Mutating a minibinder against a small acid-soluble spore protein

The target is a small acid-soluble spore protein (thioredoxin-like protein) from Natranaerovirga, possibly just one domain of it, and the binder is a helical miniprotein of 82 residues. Nothing here comes from an assay: all structures and effects on binding are a model's predictions.

Target sequence: MSRKEKVQKENTRRVEQLEHLVEAHTRTERHLEQYSNIAAEDQKQHAKELQRKRENQIHNLEHILVTGQHNNEFDE

Starting design: DERDKLRRIIPALADLAEYLLRRASSPEDREELERLRSALRAIAIIDNAIEALKQIVEVRRALRGVIRRIRRRRRRRERRRR

Predicted structure:
């Protein structure tokens, strides 16, 4: 497999991961808005923590894909 | 292929924007949400994957801003009840 093919394959995986993260993040955001006045405070805090972690992961993937900074030449 | 996968993100963001639009009471938030819905429709026809992603990043940032404002208003209302 060529170096270009490895980079392209890695980017395809990153886009798939981004799609899944954005869908999960979006669904949870909608849930938080829908049940914000009913849900227990500890449940809301747990969900907000999860959303922060997802936001960080999403931001990293967006940055890599937009800037082209994927210097990892290893394909595990 | 990357463009096709990026296009799958658009329905998720559009659903969120529509949900928020139905619940937003602020005219400014409603105006922003309508702008973001229009932007998502425009992104759907962008052929260049990187350009589409850049626009998706901006829409996501704006949606998070709207959500933060909605949450801030909700917290203020709860404090005023005391």
């Amino acid at each position: 497999m060529s170096r270009k093919e490895k980079v392209q394959k890695e980017n395809t995986r990153r886009v798939e991961q981004l799609e899944h993260l954005v869908e999960a993040h979006t669904r949870t955001e909608r849930h938080l808005e829908q049940y914000s006045n009913i849900a227990a405070e500890d449940q809301k805090q747990h969900a907000k923590e999860l959303q922060r972690k997802r936001e960080n992961q999403i931001h990293n993937l967006e940055h890599i894909l937009v800037t082209g900074q994927h210097n990892n030449e290893f394909d595990e | 292929d990357e463009r096709d996968k990026l296009r799958r993100i658009i329905p998720a963001l559009a659903d969120l924007a529509e949900y928020l639009l139905r619940r937003a009471s602020s005219p400014e938030d409603r105006e922003e949400l309508e702008r973001l819905r229009s932007a998502l429709r425009a992104i759907a026809i962008i052929d260049n994957a990187i350009e589409a992603l850049k626009q998706i990043v901006e829409v996501r940032r704006a949606l998070r801003g709207v959500i933060r404002r909605i949450r801030r208003r909700r917290r203020r209302r709860e404090r005023r009840r005391r």

The starting design lays its first and third helices against a helical, glutamate-rich face of the target. Along binder helix 1, E2 and L6 touch target V15, K5 forms a salt bridge with target E16, and I9 rests on target L18, E19 and V22. Further along, binder L16 and Y19 lie against target R30. On binder helix 3, L53 meets target L65 and V66, while R60, R64, R71 and R74 supply positive charges for target E62, E55, E29 and E33. Each mutant is compared with the template, meaning the best design so far, beginning with this one. Mutations are always in the binder.

Mutant 1. Changing D to F at position 1, I to M at 9, R to K at 64 and I to E at 67 is predicted to be severely damaging. In the template, binder D1 only grazes the target, but I9 covers the patch around target L18 and V22, R64 pairs with target E55, and I67 touches target E29. The mutant cannot be placed reliably, so its contacts are unknown and no single mutation can be blamed.

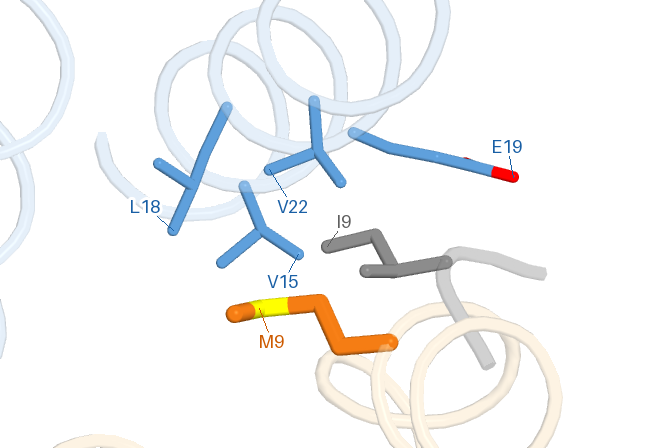
I to M at position 9, with the old side chain in gray, the new one in orange and target V15, L18, E19 and V22 in blue. The close-ups each come from a single predicted structure, whose polar contacts are dashed; the text counts only contacts that most of the models share.

Mutant 2. With E to S at position 2 and L to Q at 16, the design is inferior by the score. Both sites lie on helix 1, where E2 meets target V15 and L16 leans on target T26 and R30. A shorter side chain at one and a more polar one at the other may reduce packing, though the new pose is too uncertain to tell.

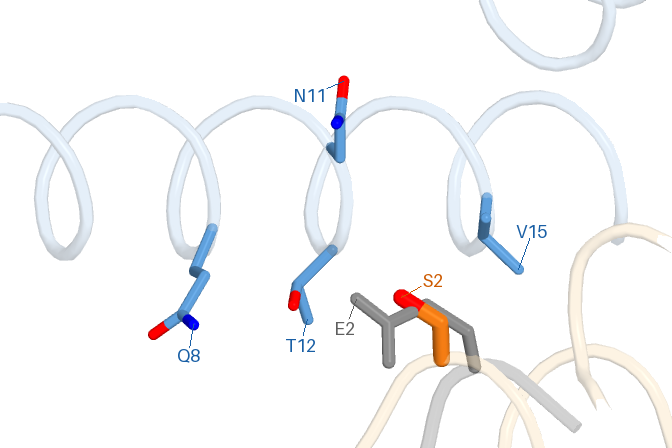
E to S at position 2, beside target Q8, N11, T12 and V15.

Mutant 3. K to S at position 5 and R to H at 71 are together predicted to destabilize the complex. The template's K5 pairs with target E16, and its R71 with target E29 and E33. Giving up charge pairs at both ends of the interface may be more than this template can absorb, but there is no dependable pose to confirm it.

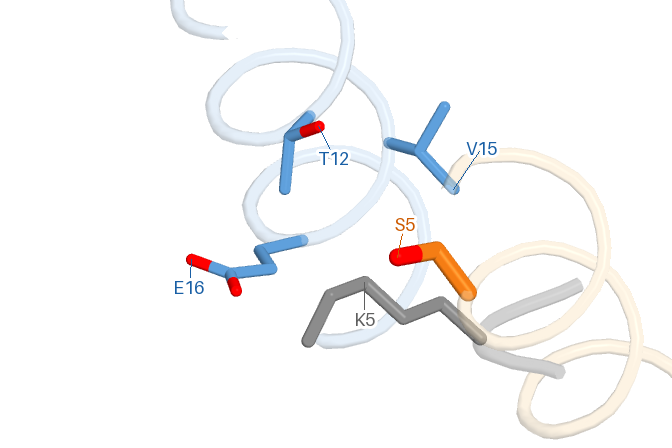
K to S at position 5, with target T12, V15 and E16.

Mutant 4. Replacing L with T at position 13 and L with H at 16 makes the design far inferior by the score. Binder L13 only brushes target V22 and T26, while L16 sits against target T26 and R30. The mutant finds no settled pose. These leucines lie a helical turn apart and might also support the binder's own fold, a job that polar residues do poorly.

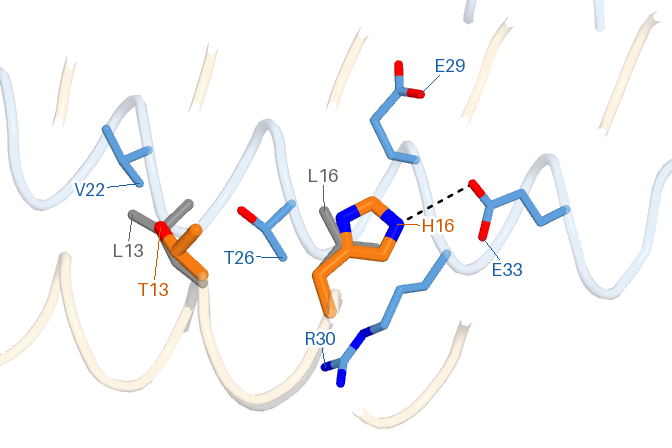
L to H at position 16 and L to T at 13, near target V22, T26, E29, R30 and E33.

Mutant 5. R to K at position 71 with R to Y at 74 is predicted to be damaging. Late in helix 3, these arginines engage target E29 and E33, and R74 also hydrogen-bonds to target S36. Lysine keeps the charge with less reach and tyrosine drops it, so the pair probably suits this acidic patch less well. The new contacts are uncertain.

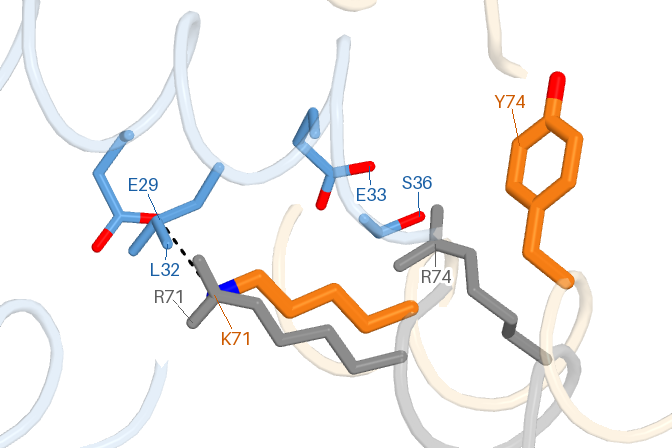
R to K at position 71 and R to Y at 74, with target E29, L32, E33 and S36.

Mutant 6. L to W at position 6 and R to M at 60 are predicted to destabilize the complex greatly. Binder L6 touches target V15, while R60 lies across target V22 and I58 and pairs with target E62. Methionine can mimic arginine's nonpolar stem but cannot form its salt bridge, and tryptophan adds bulk. Either could matter, as no credible pose emerges.

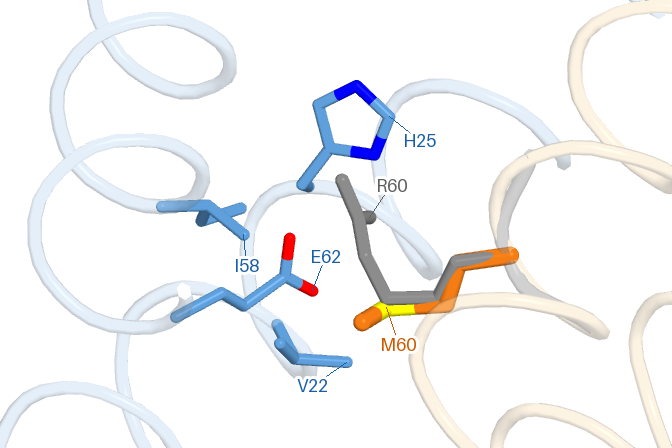
R to M at position 60, laid onto the earlier design's pose, with target V22, H25, I58 and E62.

Mutant 7. The design carrying E to M at position 2 and R to I at 23 is superior by the score and becomes the template. Binder M2 keeps the contact with target V15 and adds target N11, whereas I23, like the arginine before it, only skims target E33. A flexible nonpolar chain plausibly suits the valine better than glutamate does, although neither mutation is tested alone.

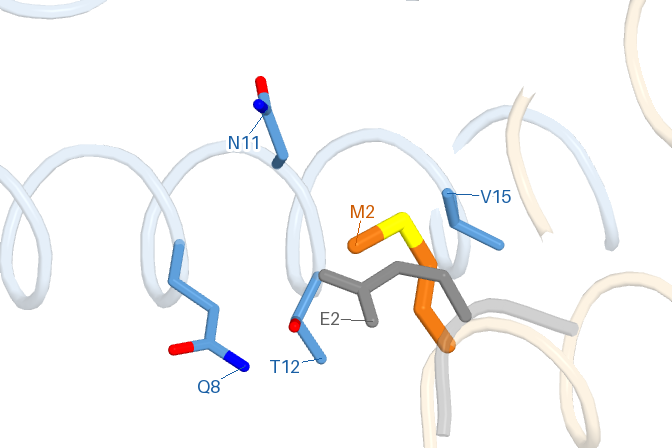
E to M at position 2, facing target Q8, N11, T12 and V15.

Mutant 8. Combining L to V at position 6 with R to M at 60 is predicted to be highly damaging. In this template L6 still meets target V15, and R60 bridges target E55 and E62. The mutant has no reliable placement. Similar losses with a large and a small residue at position 6 cast suspicion on the shared removal of R60, without isolating it.

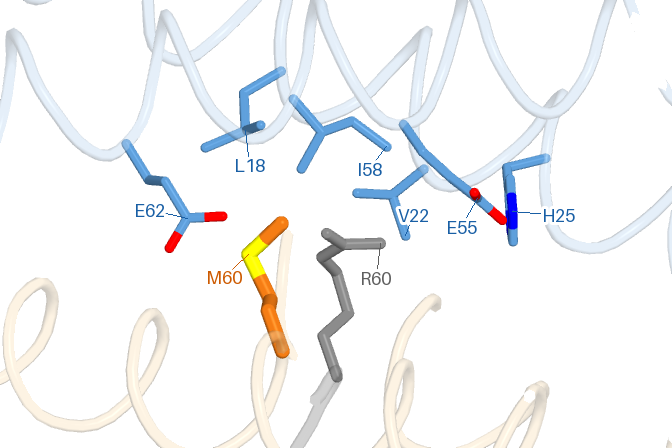
R to M at position 60, among target L18, V22, H25, E55, I58 and E62.

Mutant 9. I to Q at position 9 and L to Y at 53 leave the design far inferior by the score. Both original residues cover nonpolar surface, I9 at target L18 and V22, and L53 at target L65 and V66. A polar amide and a bulky ring may fit these patches poorly, though the resulting pose is unresolved.

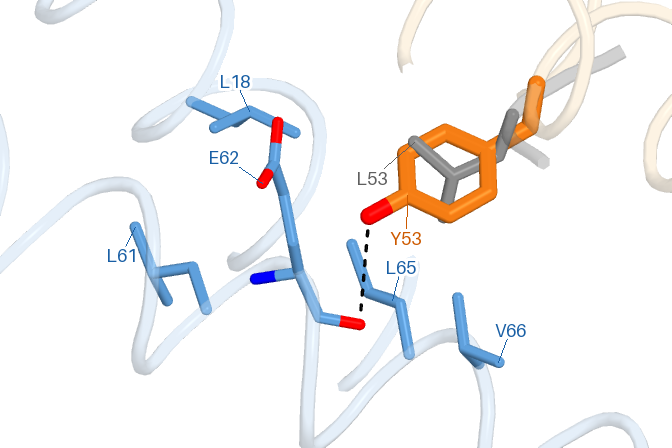
L to Y at position 53, with target L18, L61, E62, L65 and V66.

Mutant 10. Y to L at position 19, E to R at 34, and R to A at both 75 and 77 are predicted to stabilize the complex greatly, and all are carried forward. Binder L19 keeps tyrosine's contacts with target R30 and E33 and exchanges target Q34 for E29. Binder A75 removes a positive charge near target K48, while positions 34 and 77 make no lasting contact. Elsewhere, binder A12 gains packing with target V22 and a backbone hydrogen bond to target T26, and L16 shifts from target T26 to E29. Binder K54 leaves target V66, and R71 loses target E33. A reseated helix 1 and reduced repulsion may both contribute.

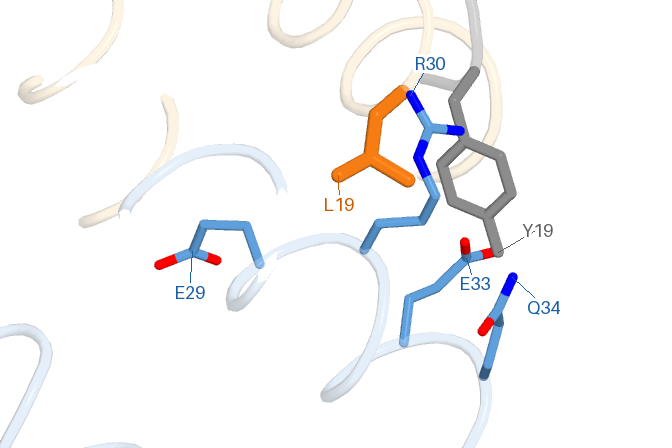
Y to L at position 19, next to target E29, R30, E33 and Q34.

Mutant 11. D to E at position 15 with I to E at 67 is predicted to be advantageous, giving a new template. Where D15 hardly reaches the target, the longer E15 lies against target T26 and forms a salt bridge with target R30. Binder R61 also gains contacts with target H59 and E62. Binder E67 touches target E29 despite their like charges, so the gain may come in spite of that mutation.

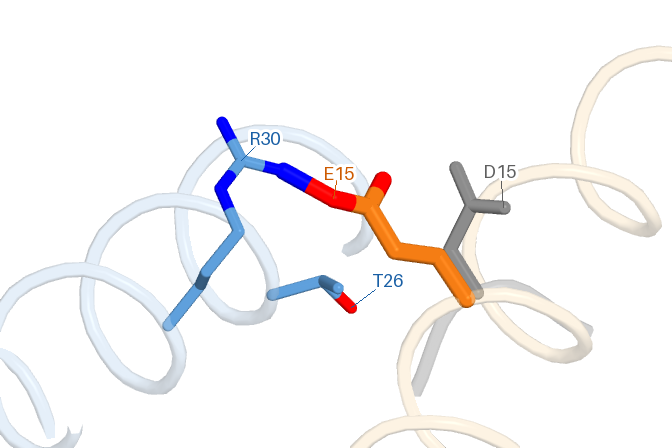
D to E at position 15, with target T26 and R30.

Mutant 12. M to V at position 2, L to I at 16, V to R at 57 and R to N at 71 produce a design far inferior by the score. Binder V2 no longer reaches target N11, and N71 loses the salt bridge to target E29. Binder I16 gains packing against target T26 and E29, and R57 adds target V66, but A12 leaves target V22. The losses may outweigh the gains, since added contacts need not be favorable ones.

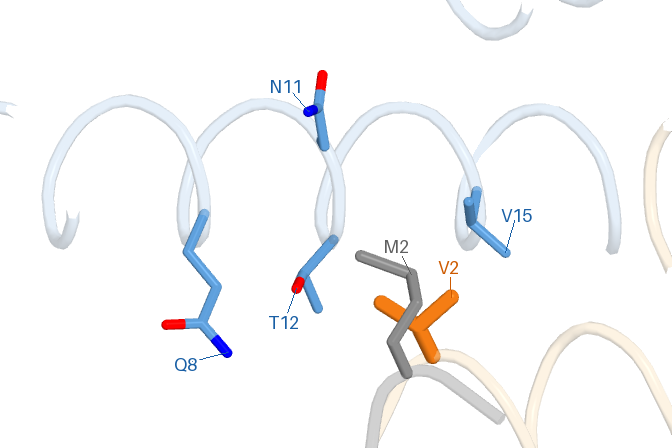
M to V at position 2, beside target Q8, N11, T12 and V15.

Mutant 13. D to S at position 1 and K to S at 5 are predicted to be tolerated, with no clear change, so the template stays. Binder S1 only grazes the target. Binder S5 gives up the salt bridge to target E16 but hydrogen-bonds to target E19, which also pairs with binder R8. These polar gains may offset the lost bridge and some lost packing at target V22 and V66.

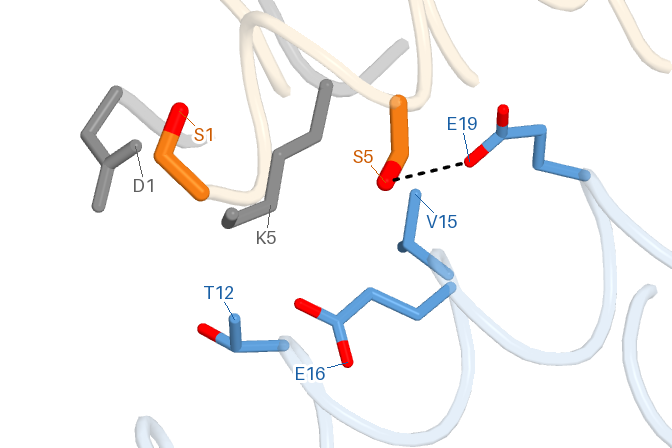
K to S at position 5 and D to S at 1, with target T12, V15, E16 and E19.

Mutant 14. I to V at position 9, L to K at 16, I to Q at 50 and R to L at 61 are predicted to destabilize the complex sharply. The smaller V9 loses target L18, Q50 leaves target Q69, and L61 forfeits arginine's hydrogen bond to target H59 and salt bridge to target E62. A new hydrogen bond from K16 to target H25 apparently cannot make up for losses on both binder helices.

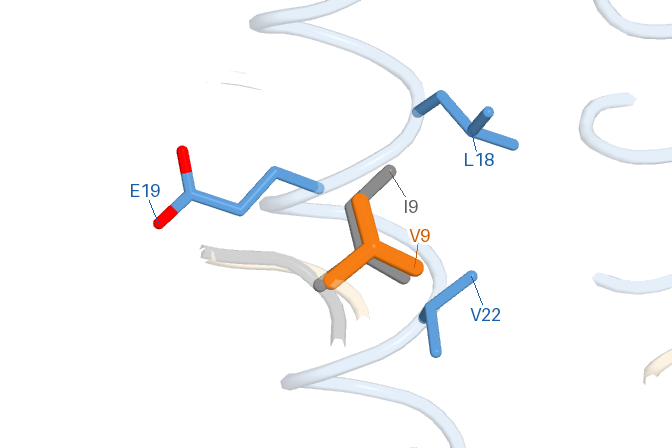
I to V at position 9, near target L18, E19 and V22.

Mutant 15. With K to Y at position 5, E to D at 15, R to Y at 60 and E to D at 67, the design is far inferior by the score. The tyrosines remove charges that pair with target E16, E55 and E62, while the aspartates shorten side chains facing target R30 and E29. Disrupted salt bridges are a likely cause, but no trustworthy pose is available to show it.

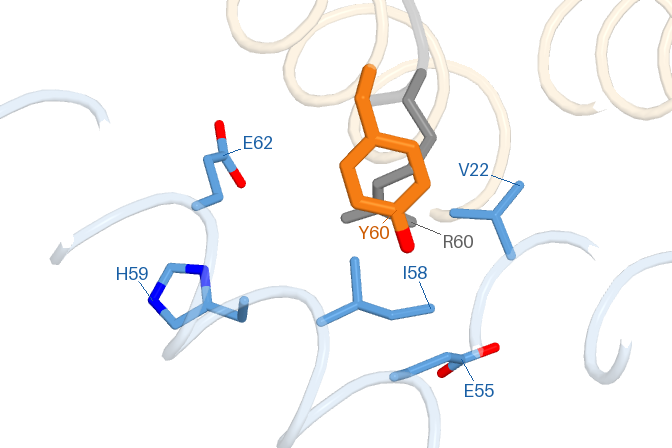
R to Y at position 60, with target V22, E55, I58, H59 and E62.

Mutant 16. E to F at position 15 and V to N at 57 are predicted to be very damaging. Phenylalanine cannot reproduce the salt bridge from E15 to target R30, and asparagine, a poor helix former, replaces a valine resting on target E62. Either might explain the result, since the mutant's placement is in doubt.

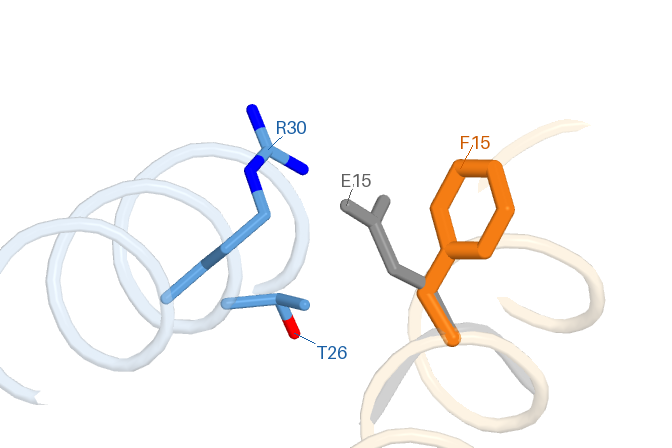
E to F at position 15, laid onto the earlier design's pose, beside target T26 and R30.

Mutant 17. I to H at position 9 plus I to N at 23 is far inferior by the score. Binder H9 still touches target L18 and E19 but loses target V22, and N23 trades packing against target E33 for a hydrogen bond. Binder R61 also loses contacts with target H59 and E62. A flat, polar ring probably fills the nonpolar patch less well than isoleucine.

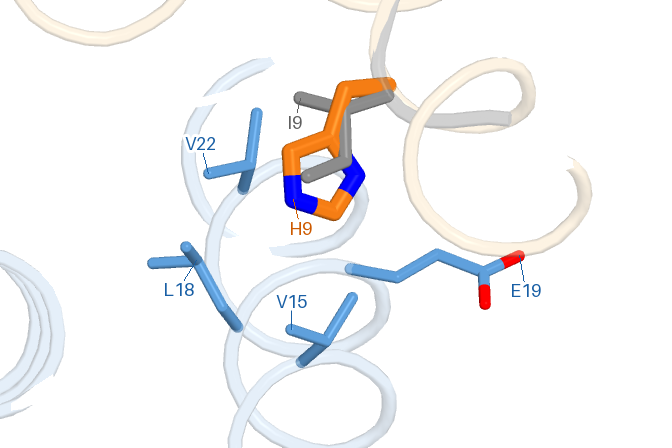
I to H at position 9, with target V15, L18, E19 and V22.

Mutant 18. E to D at position 28, R to H at both 64 and 71, and E to A at 78 leave the score about level, and the template is retained. Binder positions 28 and 78 make no steady contact. Binder H64 and H71 hydrogen-bond to target E55 and E29 in place of salt bridges, and E67 gains a hydrogen bond to target H25. On this template, polar partners for these glutamates seem sufficient at those two positions.

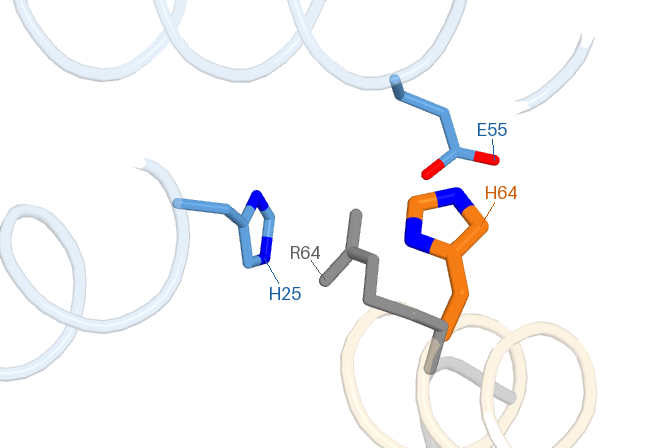
R to H at position 64, near target H25 and E55.

Mutant 19. A to S at position 12, L to H at 19, I to N at 50 and R to H at 64 are predicted to be roughly neutral and are not adopted. Binder S12 preserves alanine's contacts, and H19 keeps target R30 and E33 while losing target E29. Binder N50 adds a backbone hydrogen bond with target Q69, and H64 again hydrogen-bonds to target E55. Keeping most of the same partners may explain why so little changes.

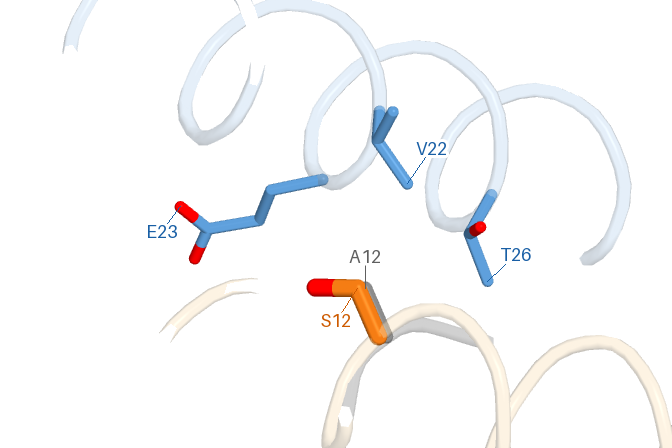
A to S at position 12, with target V22, E23 and T26.

The best design is mutant 11, which is far superior to the start by the score and has a confidently predicted interface. It carries E to M at position 2, D to E at 15, Y to L at 19, R to I at 23, E to R at 34, I to E at 67, and R to A at 75 and 77.

Final design: DMRDKLRRIIPALAELAELLLRIASSPEDREELRRLRSALRAIAIIDNAIEALKQIVEVRRALRGVERRIRRRRARAERRRR

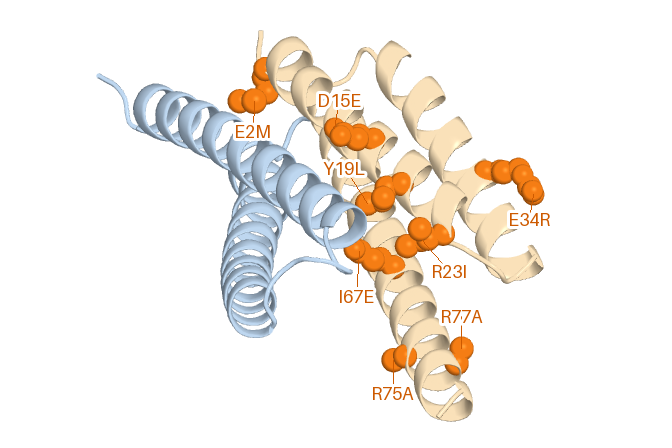
The whole final complex, with the target in pale blue, the binder in pale orange and side chains that differ from the start as orange spheres.

Against this target, the predictions favor aliphatic side chains on the nonpolar patches, surrounded by matched charges. On binder helix 1, that means isoleucine at 9 against target L18 and V22, a small residue at 12 near target T26, and a glutamate at 15 long enough to reach target R30. Methionine at 2 and leucine at 19 accompany gains toward either end of that helix. On binder helix 3, the predictions favor leucine at 53 against target L65 and V66, and arginines at 60 and 61 facing target E55, H59 and E62. Binder positions 5, 64 and 71 appear more forgiving in the final design, accepting side chains that still hydrogen-bond to a target glutamate.

The predictions argue against replacing binder I9 or R60, as every such mutant fares far worse. Mutants altering binder L6, L16 or V57 also consistently lose ground, although the faint final contact of L16 does not explain why that position should matter. Because mutations always come in groups, these preferences are inferences about the modelled complex.